Side-chain swaps in a nanobody designed against a bacterial nucleotidyltransferase

The target, a bacterial nucleotidyltransferase: MEGKNSRWQFRLKSHSDALASIEEIIPRYKDLNELEKDGLVQRFEFTVELVWKVMQDYLRETGYQGLSGPRPVIIQMGADGLIDPFMWNEILSTRNELSHIYDEDRSREHLDHIIFDYIPTLQQFQNKMLNLV

The starting nanobody: QVQLVESGGGLVQAEGSLRLSCLVSGDVSRILTMGWYRQAPGKQREFVARINEYDITNYADSVRGRFTISKDNSKKTLYLQMGSLQPEDTAVYYCRLIADGDYWGQGTQVTVSS

Modelled complex:
């Protein structure tokens, strides 16, 4: 019996679950308290961590080796025409800045970008990869 | 094929009002975000306003309180009501749609005379 999904397909499921957990929050975005905003940021960071690993697993299945870390993975996915590398570089940069921010005034601008730019980009990627299955 | 067609631009005196429309034509799947951007001569394109599928809106500081974004899903149309217009609002205004892809219109000229 075949039927085992590839590694990137299993990880795509985990990514989809993480993305869904963010989607539950979005309708209340204007009303989030500070703890809920922290939760949104944490869920975004975790979701981004999963997505580039989906990409890495996908590239390994197609024969790429030695792609270490998210930047080389994003570059190769962009070169293969599967993503817009400029948007994904912004996503990675925002994730990294959020990990180091202790100035809450700046995090509001990042939350707006997450809601209006980055979550849609993650949803687009999810749909694209599901169509490959 | 998805196309975005802006309309409603033109020449208006300062403190005047305009309403921009953006008609989405073609077969598009789930629309995630729609928005307006503008580009003045010699400047980079900048964000103006956007609305997502949950009707949550976001505005650039320079237009907050003067502009209102809205959409009519049944007509597949995005609107921008622009009030208290100033010469600094002079630009080409572009409609943007994020769905199964990232789509842009050709733009409509808004000119505000003093």
């Amino acid at each position: 019996m075949e039927g085992k999904n590839s590694r990137w397909q299993f990880r795509l499921k985990s990514h989809s679950d993480a993305l869904a957990s963010i989607e539950e929050i979005i309708p209340r975005y204007k009303d989030l308290n500070e703890l809920e905003k922290d939760g949104l940021v944490q869920r975004f960071e975790f979701t981004v961590e999963l997505v580039w690993k989906v990409m890495q697993d996908y590239l390994r299945e197609t024969g790429y080796q030695g792609l270490s870390g998210p930047r080389p993975v994003i570059i190769q996915m962009g070169a293969d025409g599967l993503i817009d590398p400029f948007m994904w570089n912004e996503i990675l940069s925002t994730r990294n800045e959020l990990s180091h921010i202790y100035d809450e005034d700046r995090s509001r601008e990042h939350l707006d970008h997450i809601i209006f730019d980055y979550i849609p980009t993650l949803q687009q990627f999810q749909n694209k990869m599901l169509n490959l299955v | 094929q998805v196309q975005l067609v802006e309309s409603g631009g033109g020449l208006v005196q300062a403190e005047g009002s305009l309403r921009l429309s953006c008609l989405v034509s073609g077969d598009v799947s789930r629309i995630l975000t729609m928005g307006w951007y503008r580009q003045a001569p010699g400047k980079q394109r900048e964000f103006v306003a956007r609305i997502n599928e949950y009707d949550i809106t976001n505005y650039a500081d320079s237009v907050r309180g003067r502009f209102t974004i809205s959409k009519d899903n049944s007509k597949k149309t995005l609107y921008l009501q622009m009030g208290s217009l100033q010469p600094e609002d002079t630009a080409v205004y572009y409609c943007r749609l994020i769905a199964d892809g990232d789509y842009w219109g050709q733009g409509t000229q808004v000119t505000v005379s003093s």

The site is mostly helical. In the binder's CDR2 loop, Arg50, Asn52, Ile56 and Asn58 gather around target Phe116, Arg50 forms a salt bridge with target Asp117, and Tyr54 lies against target Ile26 and Pro27. CDR1 and CDR3 meet the target at Pro120, Gln123 and Gln124.

All structures and effects described here are computed predictions, and no binding has been measured. Residues are numbered sequentially along each chain, without an antibody scheme. Every swap is made in the binder, starting from the best design so far, called the reference.

1. Leu32 in CDR1 rests on target Pro120 and Gln123. Does swapping Leu32 to Thr compromise binding? No, predicted binding is about the same, and the reference stays. Thr keeps the Pro120 contact and loses Gln123, which suggests that the latter contributes little.

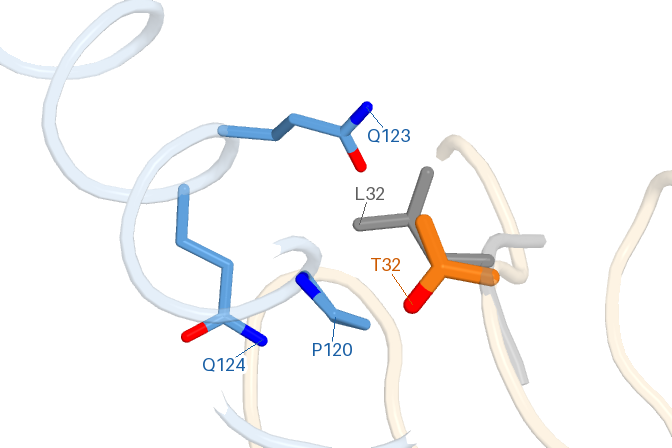
Leu32 to Thr beside target Pro120, Gln123 and Gln124, with the old side chain gray, the new one orange and target residues blue. These views use one predicted model apiece and draw its polar contacts as dashes; the text counts only contacts that most of the models share.

2. Asn58 hydrogen-bonds to target Asp112 and touches Phe116, while Ile98 in CDR3 grazes target Phe116, Pro120 and Gln124. With Asn58 to Lys and Ile98 to Gln, does binding drop? Yes, it drops sharply in the prediction. The variant has no reliable placement on the target, and neither swap can be blamed alone.

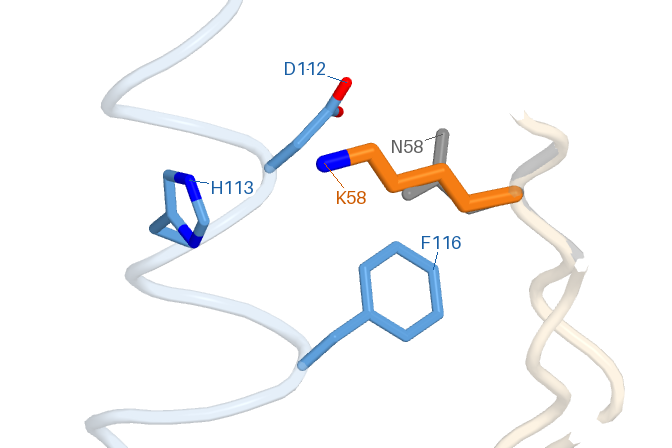
Asn58 to Lys, overlaid on the earlier pose, near target Asp112, His113 and Phe116.

3. Thr33 in CDR1, like Ile98, only brushes target Phe116 and Pro120. Does binding get worse or better with Thr33 to Met and Ile98 to Tyr? Much worse, the model predicts, and it finds no convincing complex. Both side chains grow, so crowding is one possible cause.

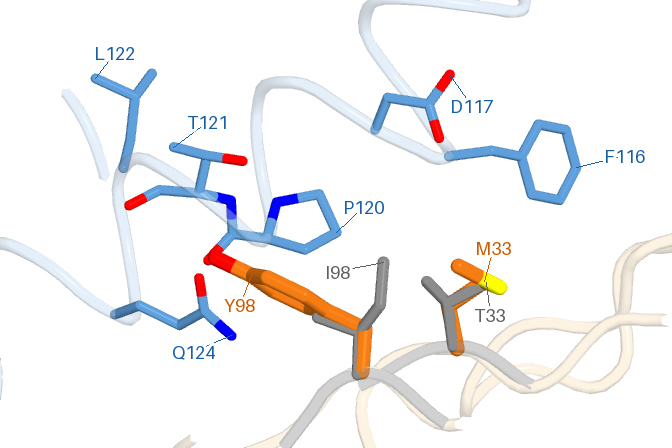
Thr33 to Met and Ile98 to Tyr, overlaid on the earlier pose, near target Phe116, Pro120 and Gln124.

4. Tyr54 and Ile56 both lean on target Ile26 and Pro27, and Ile56 also reaches target Tyr29, Lys30 and Phe116. Would you keep or drop Tyr54 to Trp with Ile56 to Phe? Drop it; predicted binding suffers badly. The binder's position becomes uncertain, perhaps because this patch cannot accommodate the added bulk.

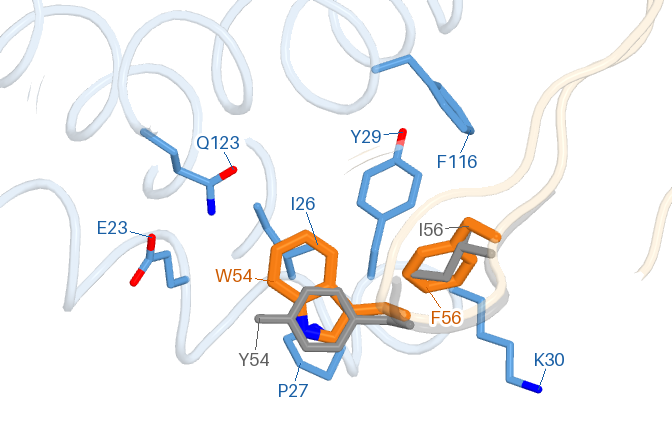
Tyr54 to Trp and Ile56 to Phe, with target Ile26, Pro27, Tyr29, Lys30 and Phe116.

5. Ile56 bridges target Phe116 and the stretch from Ile26 to Lys30. Does Ile56 to Met leave binding intact? No, it impairs predicted binding. Met keeps target Ile26, Tyr29 and Phe116 and gains Ile115, but loses Pro27 and Lys30. A flexible, unbranched chain may fill this space less well than a branched one.

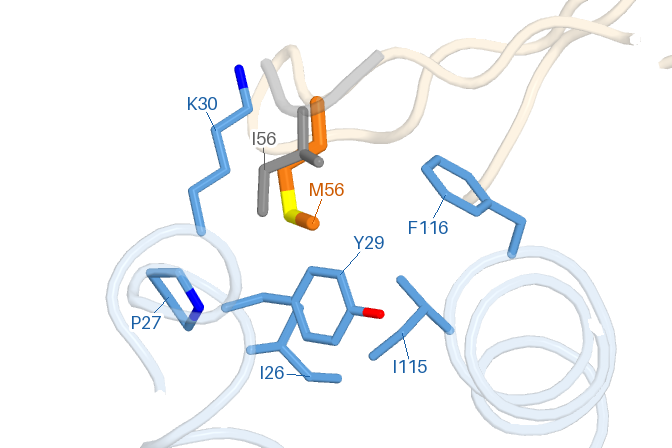
Ile56 to Met among target Ile26, Pro27, Tyr29, Lys30, Ile115 and Phe116.

6. Suppose Tyr54, lying on target Ile26 and Pro27, is swapped to Phe. Is binding predicted to drop? Yes, steeply, and no dependable complex emerges. Only the hydroxyl is removed, so it appears to matter, although the modelled contacts do not show why.

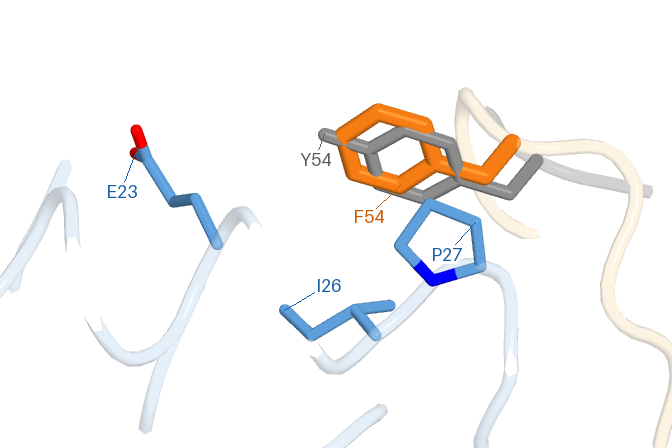
Tyr54 to Phe near target Glu23, Ile26 and Pro27.

7. Asp100 in CDR3 just skims target Gln124. Does Asp100 to Val compromise binding? Yes, predicted binding is severely compromised, and the model cannot settle the binder in place. So slight a contact hardly explains this, but Val branches close to the backbone and may distort the loop.

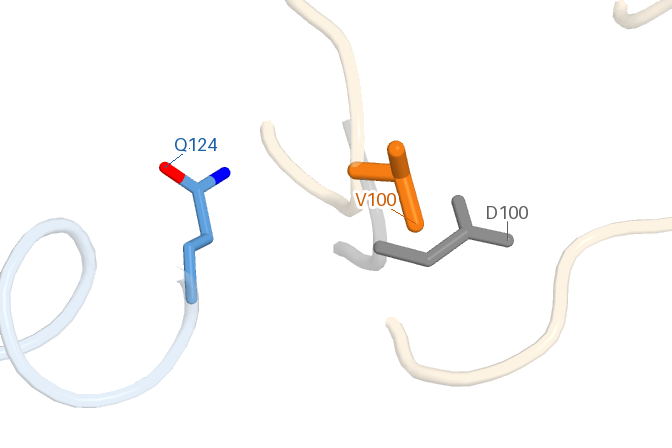
Asp100 to Val beside target Gln124.

8. Asn58 sits against target Phe116 and hydrogen-bonds to Asp112. With Asn58 to His alone, does binding drop? Yes, computed binding falls a long way, leaving no trustworthy arrangement of the two proteins. The imidazole ring may be too large for a spot that holds a short amide.

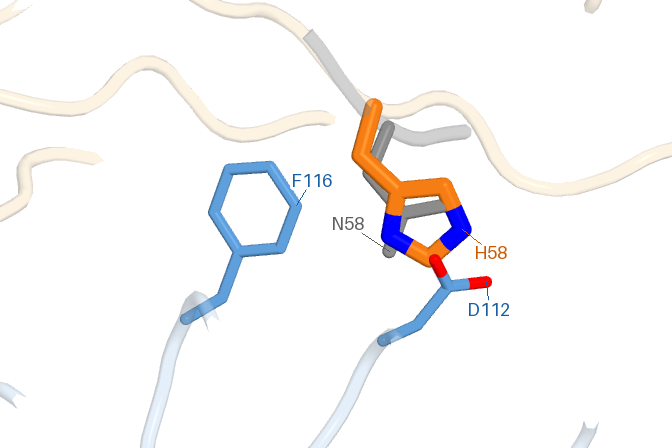
Asn58 to His beside target Asp112 and Phe116.

9. Asp100 has only its glancing contact with target Gln124. Does binding get worse or better with Asp100 to Phe? Better, by the prediction, and this variant becomes the reference. Phe lies against target Gln124 and Asn127. Since Val fares badly here, hydrophobicity or loss of charge seems insufficient; the ring's reach and flat face probably suit these amide side chains.

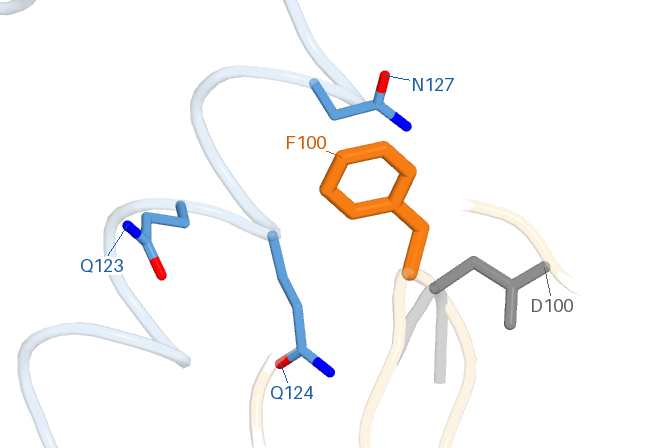
Asp100 to Phe with target Gln123, Gln124 and Asn127.

10. Next door in CDR3, Ala99 hydrogen-bonds through its backbone to target Gln124. Would you keep or drop Ala99 to Ile? Drop it; modelled binding suffers greatly, and the docking becomes unreliable. A bulky, branched side chain may keep the backbone from approaching its partner.

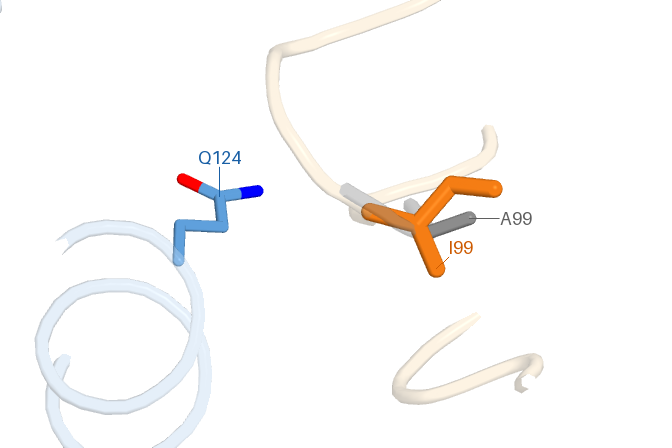
Ala99 to Ile beside target Gln124.

11. In the current reference, Ile56 and Asn58 each rest only on target Phe116. Does Ile56 to Leu with Asn58 to Asp leave binding intact? Yes, and predicted binding improves, so both swaps enter the reference. Leu adds target Tyr29 and Lys30, and both positions keep Phe116, though binder Asn52 loses it. Leu's wider reach may help while Asp preserves Asn's size, but their contributions cannot be separated.

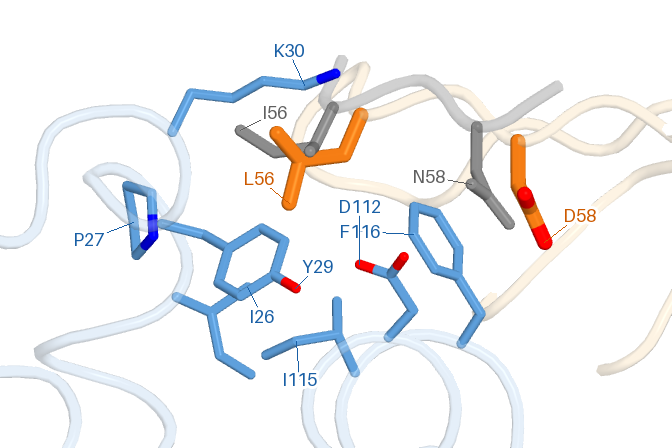
Ile56 to Leu and Asn58 to Asp, with target Tyr29, Lys30, Asp112 and Phe116.

12. Thr33 grazes target Pro120, and binder Asp58 touches target Phe116. Assuming Thr33 to Ser and Asp58 to Lys, is binding predicted to drop? Yes, heavily, with no credible bound structure. Both variants with Lys58 fare badly, hinting that a long, positive side chain fits poorly, though neither tests it alone.

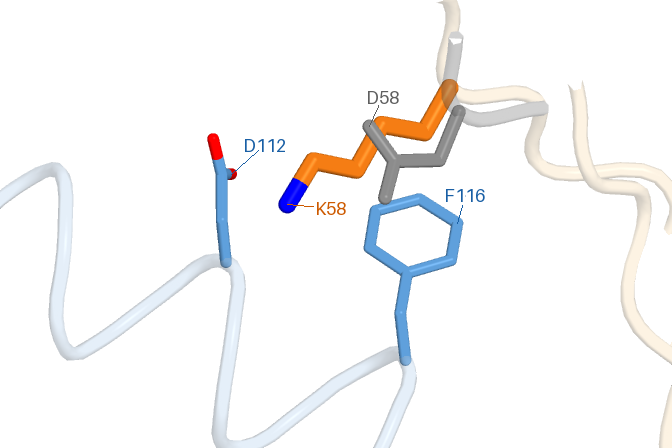
Asp58 to Lys beside target Asp112 and Phe116.

13. In CDR1, Leu32 now rests on target Gln123, and Thr33 lightly meets target Pro120. Does Leu32 to Gly with Thr33 to Asp compromise binding? Yes, drastically in the model, which no longer places the binder with confidence. Gly removes a packing side chain and may loosen the loop, but Asp could also be responsible.

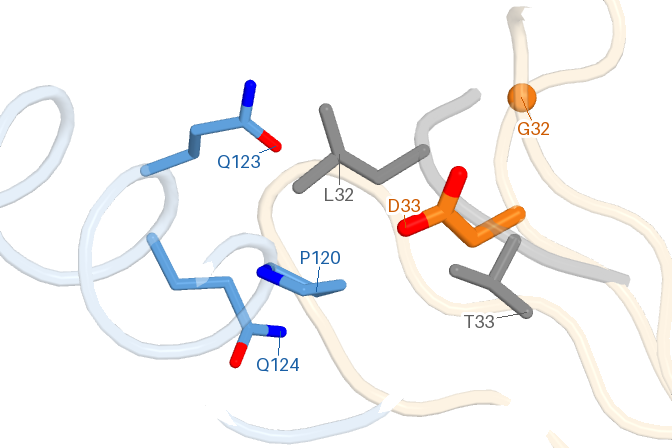
Leu32 to Gly and Thr33 to Asp, overlaid on the earlier pose, near target Pro120, Gln123 and Gln124.

14. Thr33 scarcely reaches target Pro120. With Thr33 to Glu, does binding drop? No, predicted binding climbs, making this the reference. Glu reaches target Phe116, probably packing through its methylene groups, and binder Asn52 regains its contact with that ring. The gain comes even though binder Asp58 now lies near target Asp112, another negative charge.

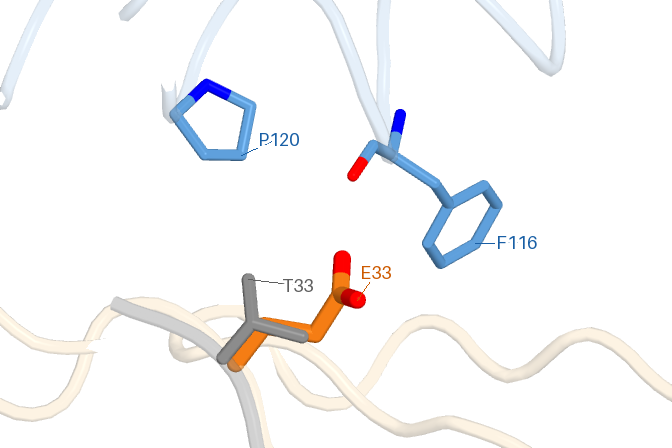
Thr33 to Glu with target Phe116 and Pro120.

15. Leu56 now nestles among target Ile26, Tyr29, Lys30 and Phe116. Does binding get worse or better with Leu56 to Thr? Far worse, according to the prediction, which yields no clear binding mode. Thr is probably too short and polar to span this largely hydrophobic patch.

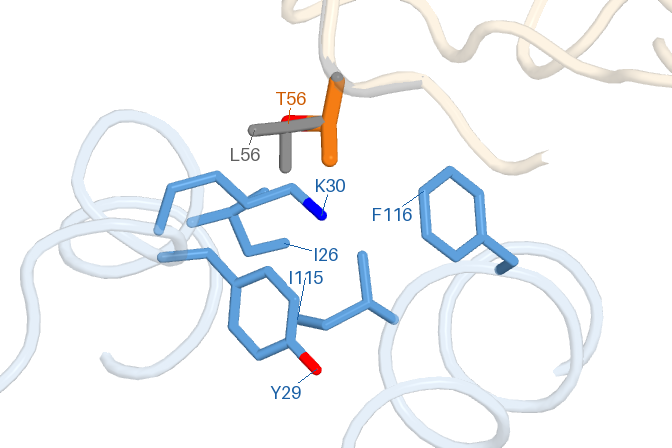
Leu56 to Thr, overlaid on the earlier pose, among target Ile26, Tyr29, Lys30, Ile115 and Phe116.

The best design is the reference from round 14, carrying Thr33 to Glu, Ile56 to Leu, Asn58 to Asp and Asp100 to Phe. It is predicted to bind far better than the start, with a confidently modelled interface.

Its sequence: QVQLVESGGGLVQAEGSLRLSCLVSGDVSRILEMGWYRQAPGKQREFVARINEYDLTDYADSVRGRFTISKDNSKKTLYLQMGSLQPEDTAVYYCRLIAFGDYWGQGTQVTVSS

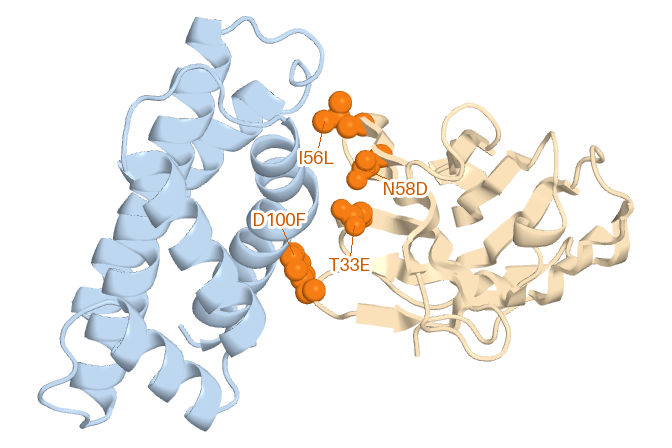
The final complex, with the target pale blue, the binder pale orange and side chains that differ from the start as orange spheres.

What does this target want from a binder? The predictions favor surrounding target Phe116, here with binder Glu33, Arg50, Asn52, Leu56 and Asp58, while Arg50 pairs with target Asp117. In CDR2 they favor Tyr at 54 against target Ile26 and Pro27, a branched hydrophobic residue at 56, and a short Asn or Asp at 58. In CDR1, position 32 accepts Leu or Thr, and 33 benefits from Glu. In CDR3 they favor Phe at 100 against target Gln124 and Asn127, and a small Ala at 99, whose backbone joins binder Asp102 in hydrogen-bonding to that same Gln124.

The predictions disfavor Phe at binder position 54, Met or Thr at 56, His at 58, Ile at 99 and Val at 100. Lys at 58, Gly at 32 and bulkier rings at 54, 56 or 98 also look unpromising, though that evidence comes only from paired swaps.